User: The target is the small subunit of assimilatory nitrite reductase [NAD(P)H] from Bacillales.

Target sequence: MERTLSRVLIGNYSELPERLGKTVIIGDKEIAVFKLANGKIRAIENRCPHKGGVLAEGMVSGEHIFCPMHNWKINVNNGQAQAPDEGCVGTYQVEVKNNSVYVLV

Starting nanobody, numbered sequentially: QVQLVESGGSLVQPGGSLRLSCAASGRTSSLLAMGWFRQAPGKEREFVAAISLKGGITNYADSAKGRFTLSRDNTKNTVYLQMNSLKPDDTAVYYCAALPYYVEFVSSSLYKYWGQGTQVTVSS

Backbone model:
């Protein structure tokens, strides 16, 4: 039986620093993972829609990330660039269970 | 399915240099990360450096930054750890490790494949 999504262990919840993005690469997917100040984990495509800036290296503020190349503001909950910027990045489901963090791909 | 073989461990004097290599064989097309850990006697195994095999992203422990350089050959089957300005505190068994995905985390528990280790001793 084959599942539609695979759960990939990426680390321990307690070891993830708040407001500091981390890069994960699974197959051909490059993913930025963030622990927000409210404790939630979010995972999005790691490349900014503008010119491919590395979002895991961007500044995290609230539930937004600022692309390090041109400061595009991306909502990490839905992957949408905020006005006046346009575009989006994909999002990935995250599961946290027993101090383990998984990304579904 | 994947075998990792380290080489290059030796006795060197403080301030010296050493290059470790790790050759991967078997079903290596599934690998996306390789790295190095080390373990000194009586201490826990600790992260040294890792490189993604796609895109060449590197990550270094603070103790390695500025002194160690992780690189790989063009075939993607061998990685090298160039260690400069060696100190007695660098004495350890150095282990190569590999994973079918890359994670910018330092936990040894995530790595699936391990080599046998190569001894580095820094002493006068």
């Amino acid at each position: 039986m084959e599942r539609t999504l695979s759960r990939v262990l990426i680390g321990n919840y307690s070891e993830l620093p708040e407001r500091l993005g981390k890069t994960v690469i699974i197959g051909d997917k490059e993913i930025a993972v963030f622990k927000l100040a409210n404790g939630k984990i979010r995972a999005i495509e790691n490349r900014c829609p503008h010119k491919g800036g590395v979002l895991a290296e961007g500044m995290v503020s609230g539930e937004h990330i600022f692309c390090p190349m041109h400061n595009w503001k991306i909502n990490v909950n839905n992957g949408q660039a905020q006005a006046p910027d346009e575009g989006c990045v994909g999002t990935y489901q995250v599961e946290v269970k027993n101090n383990s963090v998984y990304v579904l791909v | 399915q994947v075998q990792l073989v380290e080489s290059g461990g030796s006795l060197v004097q403080p301030g010296g240099s050493l290059r470790l290599s790790c050759a991967a064989s078997g079903r290596t097309s599934s690998l996306l990360a390789m790295g190095w850990f080390r373990q000194a006697p009586g201490k826990e195994r600790e992260f040294v450096a890792a490189i993604s095999l796609k895109g060449g992203i590197t990550n270094y422990a603070d103790s390695a930054k500025g002194r160690f350089t992780l690189s790989r050959d063009n075939t993607k089957n061998t990685v090298y750890l160039q260690m400069n300005s060696l100190k007695p505190d660098d004495t350890a068994v150095y282990y190569c490790a590999a994973l079918p995905y890359y994670v910018e985390f330092v936990s040894s528990s995530l790595y699936k494949y391990w080599g046998q280790g190569t001894q580095v001793t820094v002493s006068s």

Reply: Every structure and binding effect described here is computed, not measured.

User: The first design combines p.Phe105Tyr and p.Leu110Phe in the binder's CDR3. Phe105 rests against target Ile10, Leu16 and Lys22, and Leu110 against Leu9, Ile10 and Gly11. Tell me whether it gains or loses affinity.

Reply: It loses predicted affinity, and no reliable bound structure emerges. An added hydroxyl or a bulkier ring may fit this largely nonpolar patch poorly.

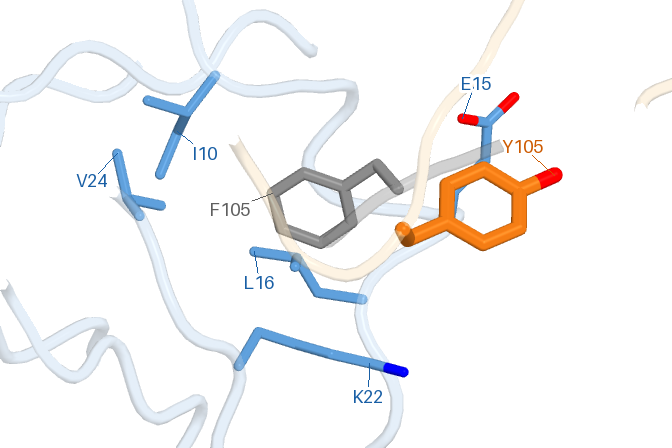
p.Phe105Tyr overlaid on the earlier pose near target Ile10, Leu16 and Lys22, with the old side chain gray, the new orange and the target blue. Throughout, dashed lines are the polar contacts of just the one model drawn; the text goes by what most predictions agree on, which may be fewer bonds.

User: Binder Ser52, in CDR2, grazes target Ile25. Binder Glu104 touches target Lys22 and Thr23, hydrogen-bonding to Thr23's backbone through both backbone and side chain. With p.Ser52Arg and p.Glu104Asp, is binding tighter or looser?

Reply: Looser, in the prediction, with an uncertain pose. The shorter aspartate may not reach Thr23, or arginine may crowd Ile25.

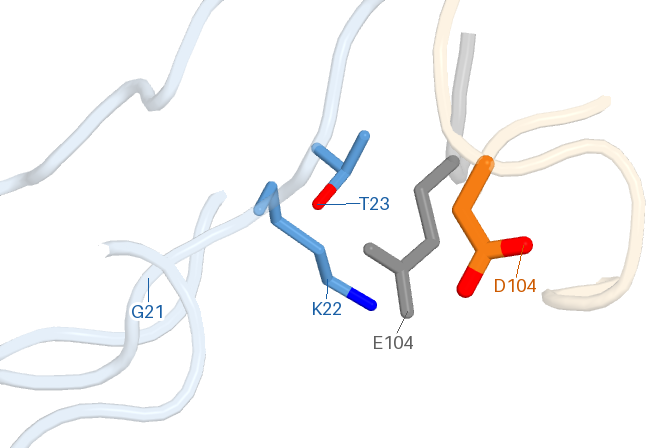
p.Glu104Asp beside target Lys22 and Thr23.

User: Binder Lys54 brushes target Ile25, Gly27 and Asp28, while Phe105 contacts Ile10, Leu16 and Lys22. Would p.Lys54Arg with p.Phe105Val bind weaker or stronger?

Reply: Weaker, the prediction suggests, and the binder's placement is unclear. Arginine keeps the charge, so valine's short reach is a plausible cause, though unproven.

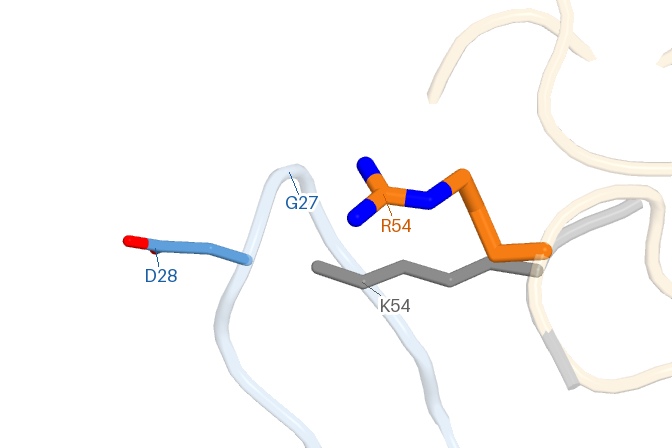
p.Lys54Arg overlaid near target Gly27 and Asp28.

User: How do p.Ser52Thr and p.Glu104Leu affect recognition, given the serine's light contact with target Ile25 and the glutamate's bonds to Thr23?

Reply: Predicted recognition suffers, with no dependable pose. Leucine cannot make the side-chain hydrogen bond, which may matter more than threonine's extra methyl.

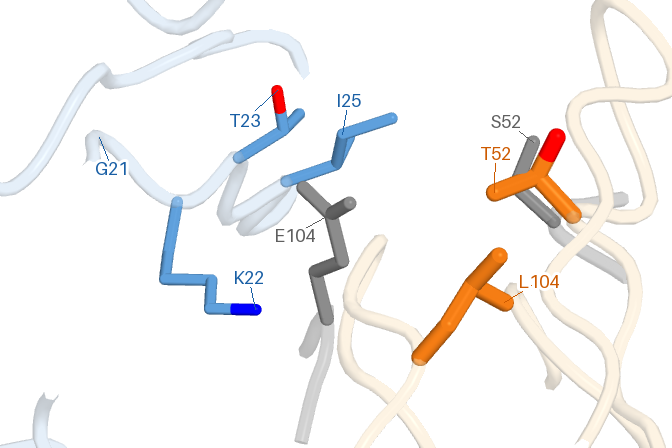
p.Glu104Leu and p.Ser52Thr overlaid near target Lys22, Thr23 and Ile25.

User: In CDR3, Tyr101 lies against target Val8 and Ile26 and hydrogen-bonds to Leu9's backbone. Tyr102 rests on target Ile25, and their backbones pair. Any benefit from p.Tyr101Leu with p.Tyr102Gln?

Reply: None; the pair is a predicted liability and leaves the pose unresolved. Losing both rings probably reduces coverage of the target's nonpolar strands.

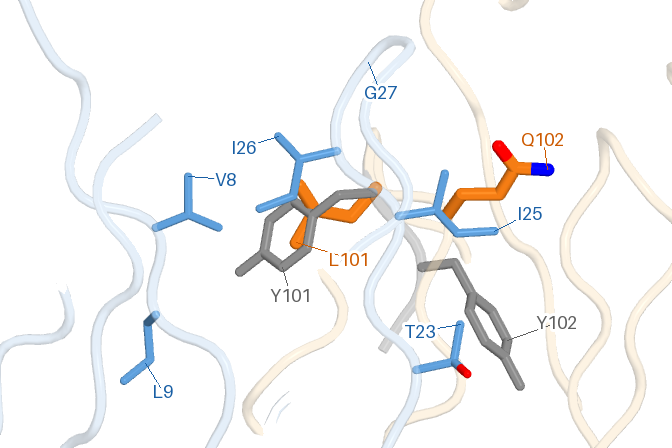
p.Tyr101Leu and p.Tyr102Gln overlaid near target Val8, Leu9, Ile25 and Ile26.

User: Binder Tyr101 and Glu104 bond to the backbones of target Leu9 and Thr23, respectively. Describe binding with p.Tyr101Phe and p.Glu104Ser.

Reply: It is modelled as weaker, without a trustworthy structure. Phenylalanine lacks the hydroxyl and serine is short, so both side-chain bonds could be lost.

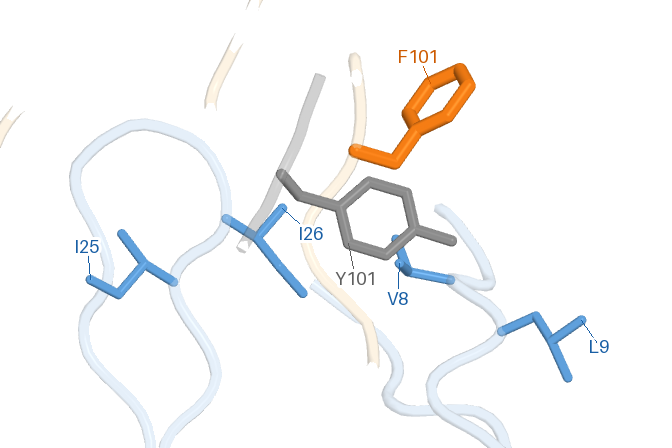
p.Tyr101Phe overlaid near target Val8, Leu9 and Ile26.

User: Binder Tyr102 covers target Ile25, and Phe105 the patch around Ile10. Does a design with p.Tyr102Phe and p.Phe105Val gain or lose affinity?

Reply: It loses computed affinity, and its position is uncertain. Phenylalanine preserves the ring at 102, so suspicion falls on valine again, although neither mutation appears alone.

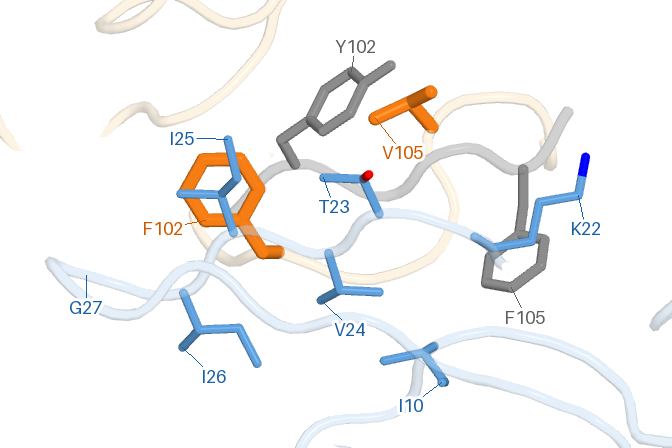
p.Tyr102Phe and p.Phe105Val overlaid near target Ile10, Lys22 and Ile25.

User: Binder Tyr102 and Glu104 pair their backbones with target Ile25 and Thr23. Do p.Tyr102Asn and p.Glu104Pro tighten or loosen binding?

Reply: They are predicted to loosen it, with no convincing pose. Proline has no backbone NH to donate and may disrupt the pairing, while asparagine offers Ile25 little nonpolar surface.

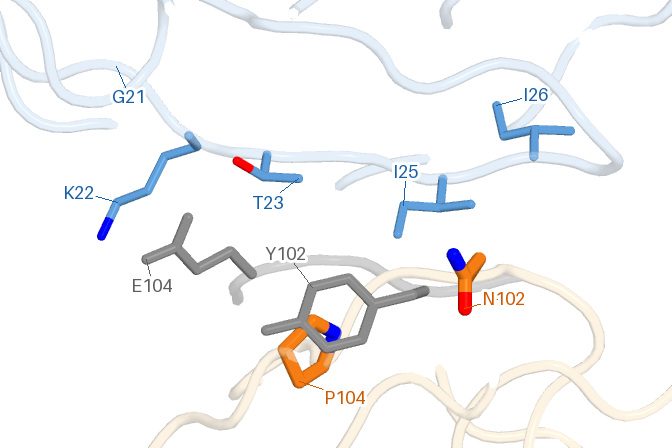
p.Glu104Pro and p.Tyr102Asn overlaid near target Thr23 and Ile25.

User: Binder Val103 nestles against target Ile10 and Val24, and Tyr101 against Val8 and Ile26. Would p.Tyr101Gln with p.Val103Trp bind weaker or stronger?

Reply: Weaker is the expectation, and no clear complex emerges. Tryptophan may be too large for valine's place, and glutamine gives up the ring's packing.

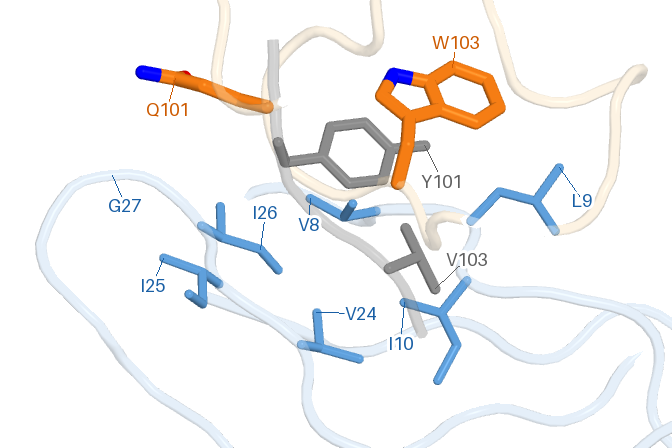
p.Val103Trp and p.Tyr101Gln overlaid near target Val8, Ile10, Val24 and Ile26.

User: In CDR1, Leu32 contacts target Ile26 and Gly27, and binder Tyr101 also meets Ile26. What do p.Leu32Phe and p.Tyr101Thr do to recognition?

Reply: Modelled recognition worsens, and the pose is doubtful. Threonine probably cannot span the distance to target Leu9; phenylalanine's part is unknown.

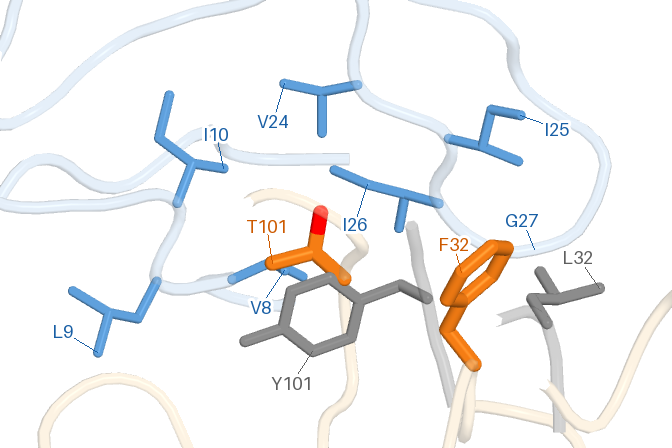
p.Tyr101Thr and p.Leu32Phe near target Leu9, Ile26 and Gly27.

User: Any benefit from p.Tyr101Glu with p.Glu104Leu, replacing the side chains that bond to target Leu9 and Thr23?

Reply: None; predicted binding falls, with no settled pose. A charge beside target Val8 and Ile26 is probably costly, and leucine cannot form the side-chain bond. The starting nanobody remains the best design so far.

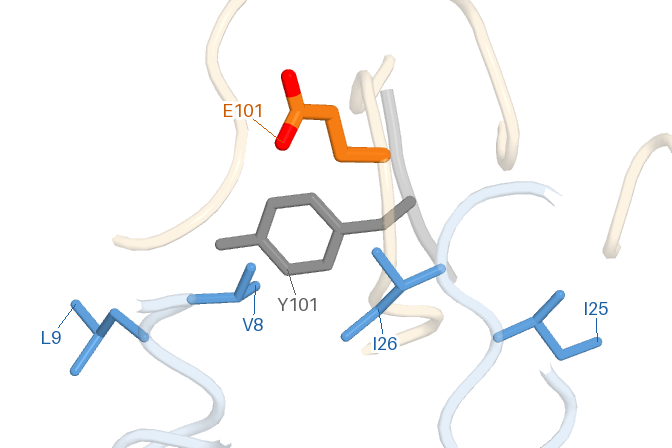
p.Tyr101Glu overlaid near target Val8, Leu9 and Ile26.

User: In CDR3, Val106 has no consistent target contact, and Ser107 just grazes Glu15 in a target helix. Describe binding with p.Val106Pro and p.Ser107Thr.

Reply: It is predicted to be far tighter. Pro106 rests against Glu15, Thr107 hydrogen-bonds to it, and binder Lys54 gains a bond to the backbone of target Gly27. Proline may stiffen the loop while threonine holds its hydroxyl in place, but their contributions cannot be separated. Both carry forward in the best design so far.

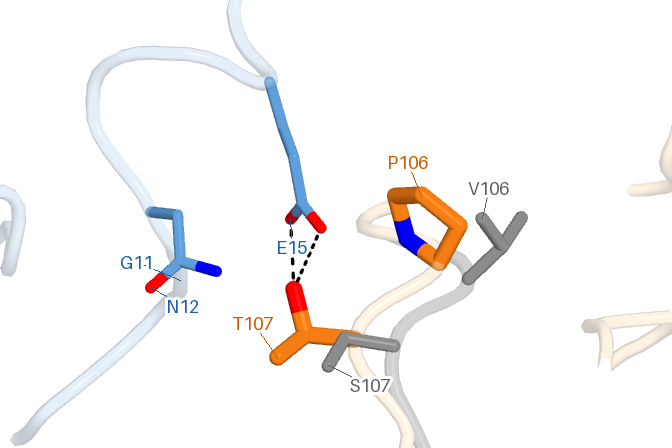
p.Ser107Thr and p.Val106Pro beside target Gly11, Asn12 and Glu15.

User: Binder Phe105 now touches target Ile10, Gly11, Leu16 and Lys22, and Thr107 bonds to Glu15. Do p.Phe105Ile and p.Thr107Tyr gain or lose affinity?

Reply: The predicted loss is large, and the pose is unreliable. Tyrosine's hydroxyl sits much farther out than threonine's and may overshoot Glu15. Isoleucine's own effect is unclear from this pair.

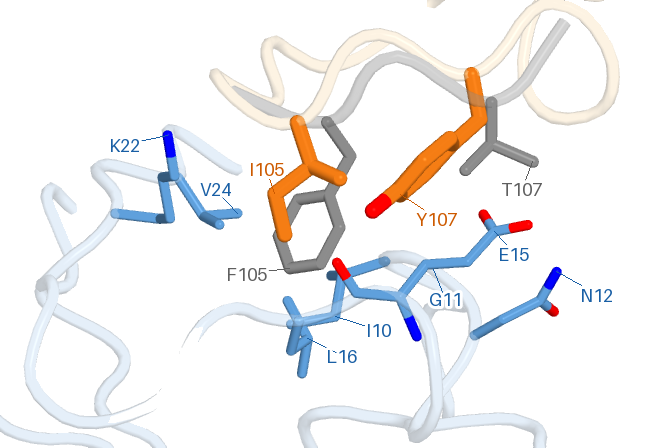
p.Phe105Ile and p.Thr107Tyr near target Ile10, Glu15 and Leu16.

User: Binder Tyr102 touches target Thr23 and pairs with Ile25, while Val103 meets Ile10 and Val24. With p.Tyr102Val and p.Val103Tyr, is binding tighter or looser than in the best design so far?

Reply: Far looser, as computed, with no credible placement. The swap may leave Ile25 poorly covered while forcing a ring into a space suited to valine.

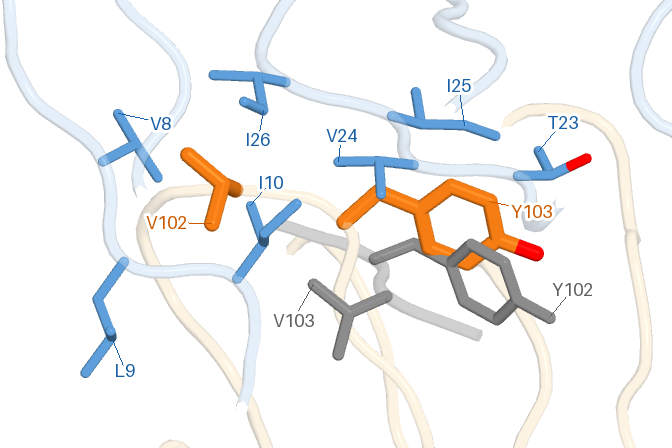
p.Val103Tyr and p.Tyr102Val overlaid near target Ile10, Val24 and Ile25.

User: In CDR2, Gly55 makes no lasting contact, and Ile57 only skims target Thr23, Ile25 and Glu30. Would p.Gly55Thr with p.Ile57Arg bind weaker or stronger?

Reply: Stronger, according to the prediction. Thr55 lies against Ile25. Binder Arg57 touches and hydrogen-bonds to Thr23 and forms a salt bridge with the target's Glu57. Added nonpolar contact and complementary charge probably outweigh binder Tyr102 losing touch with Thr23. Both mutations join the best design so far.

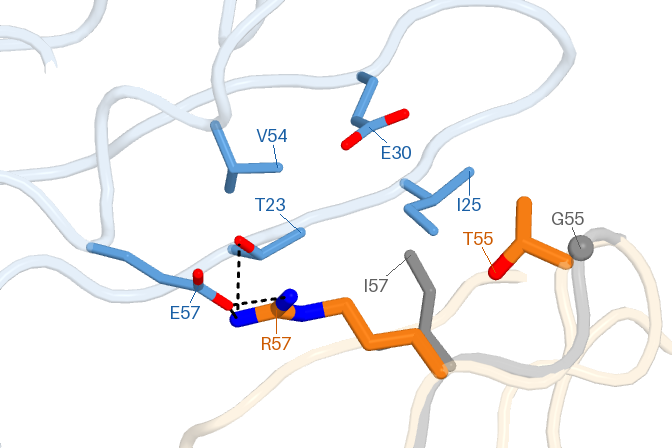
p.Ile57Arg and p.Gly55Thr near target Thr23, Ile25 and Glu57.

User: Binder Leu32 now only brushes target Gly27, and Phe105 still contacts Ile10, Gly11, Leu16 and Lys22. How do p.Leu32Gly and p.Phe105Ile affect recognition?

Reply: Predicted recognition improves, and both are kept. Gly32 makes no stable contact, while Ile105 retains phenylalanine's partners and adds target Glu15. Binder Lys54 gains packing against Gly27 and Thr107 against Asn12, though Pro106 leaves Glu15. The loops may settle closer, but neither mutation can take sole credit. Isoleucine's fit here suggests that Tyr107 drove the earlier loss, although the surrounding sequence differs.

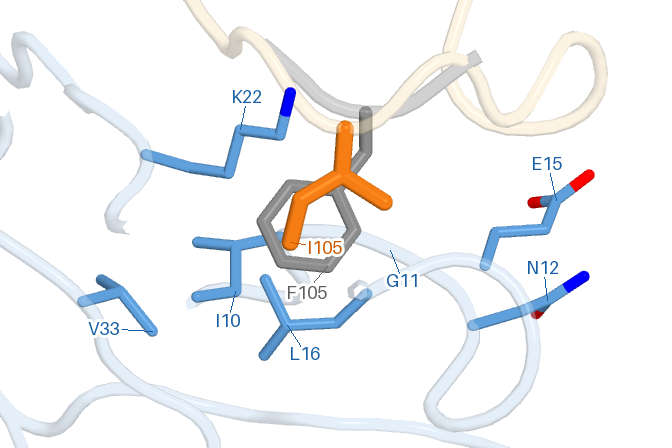
p.Phe105Ile among target Ile10, Gly11, Glu15, Leu16 and Lys22.

User: Which design is best overall, and what does this target want?

Reply: This last one, with a confidently modelled interface and far better predicted binding than the start. It carries p.Leu32Gly, p.Gly55Thr, p.Ile57Arg, p.Phe105Ile, p.Val106Pro and p.Ser107Thr.

Final sequence: QVQLVESGGSLVQPGGSLRLSCAASGRTSSLGAMGWFRQAPGKEREFVAAISLKTGRTNYADSAKGRFTLSRDNTKNTVYLQMNSLKPDDTAVYYCAALPYYVEIPTSSLYKYWGQGTQVTVSS

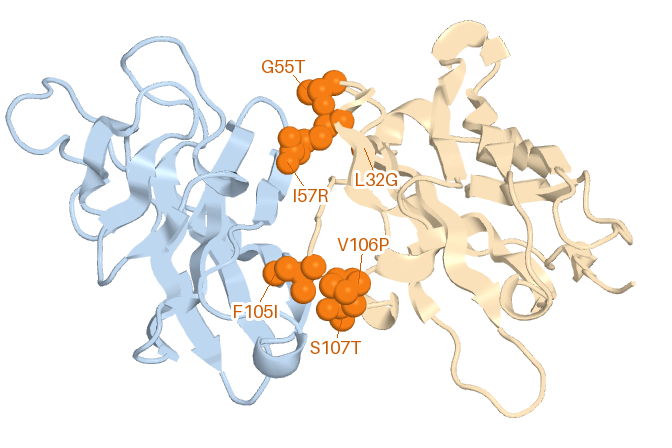
The final complex, with the target pale blue, the binder pale orange and mutated side chains as orange spheres.

The predictions favor keeping the binder's CDR3 core. Tyr101 supplies a ring for target Val8 and Ile26 and a hydroxyl for Leu9's backbone. Tyr102 and Glu104 pair with the target strand at Ile25 and Thr23, with glutamate's side chain adding a bond. Compact Val103 and nonpolar residues at 105 (isoleucine or phenylalanine) and 110 (leucine) cover the patch around target Ile10.

Around that core, they favor binder Pro106 with Thr107, whose small hydroxyl-bearing side chain reaches target Glu15. In CDR2, they favor Thr55 against target Ile25 and a long, positive Arg57 facing target Glu57, with Lys54 beside Gly27 and Asp28. Binder position 32 appears not to need a side chain.

They disfavor replacing binder residues 101 to 104, putting large rings at 103, 107 or 110, and using valine or tyrosine at 105. Every mutation comes in a pair, so these single-position preferences remain inferences.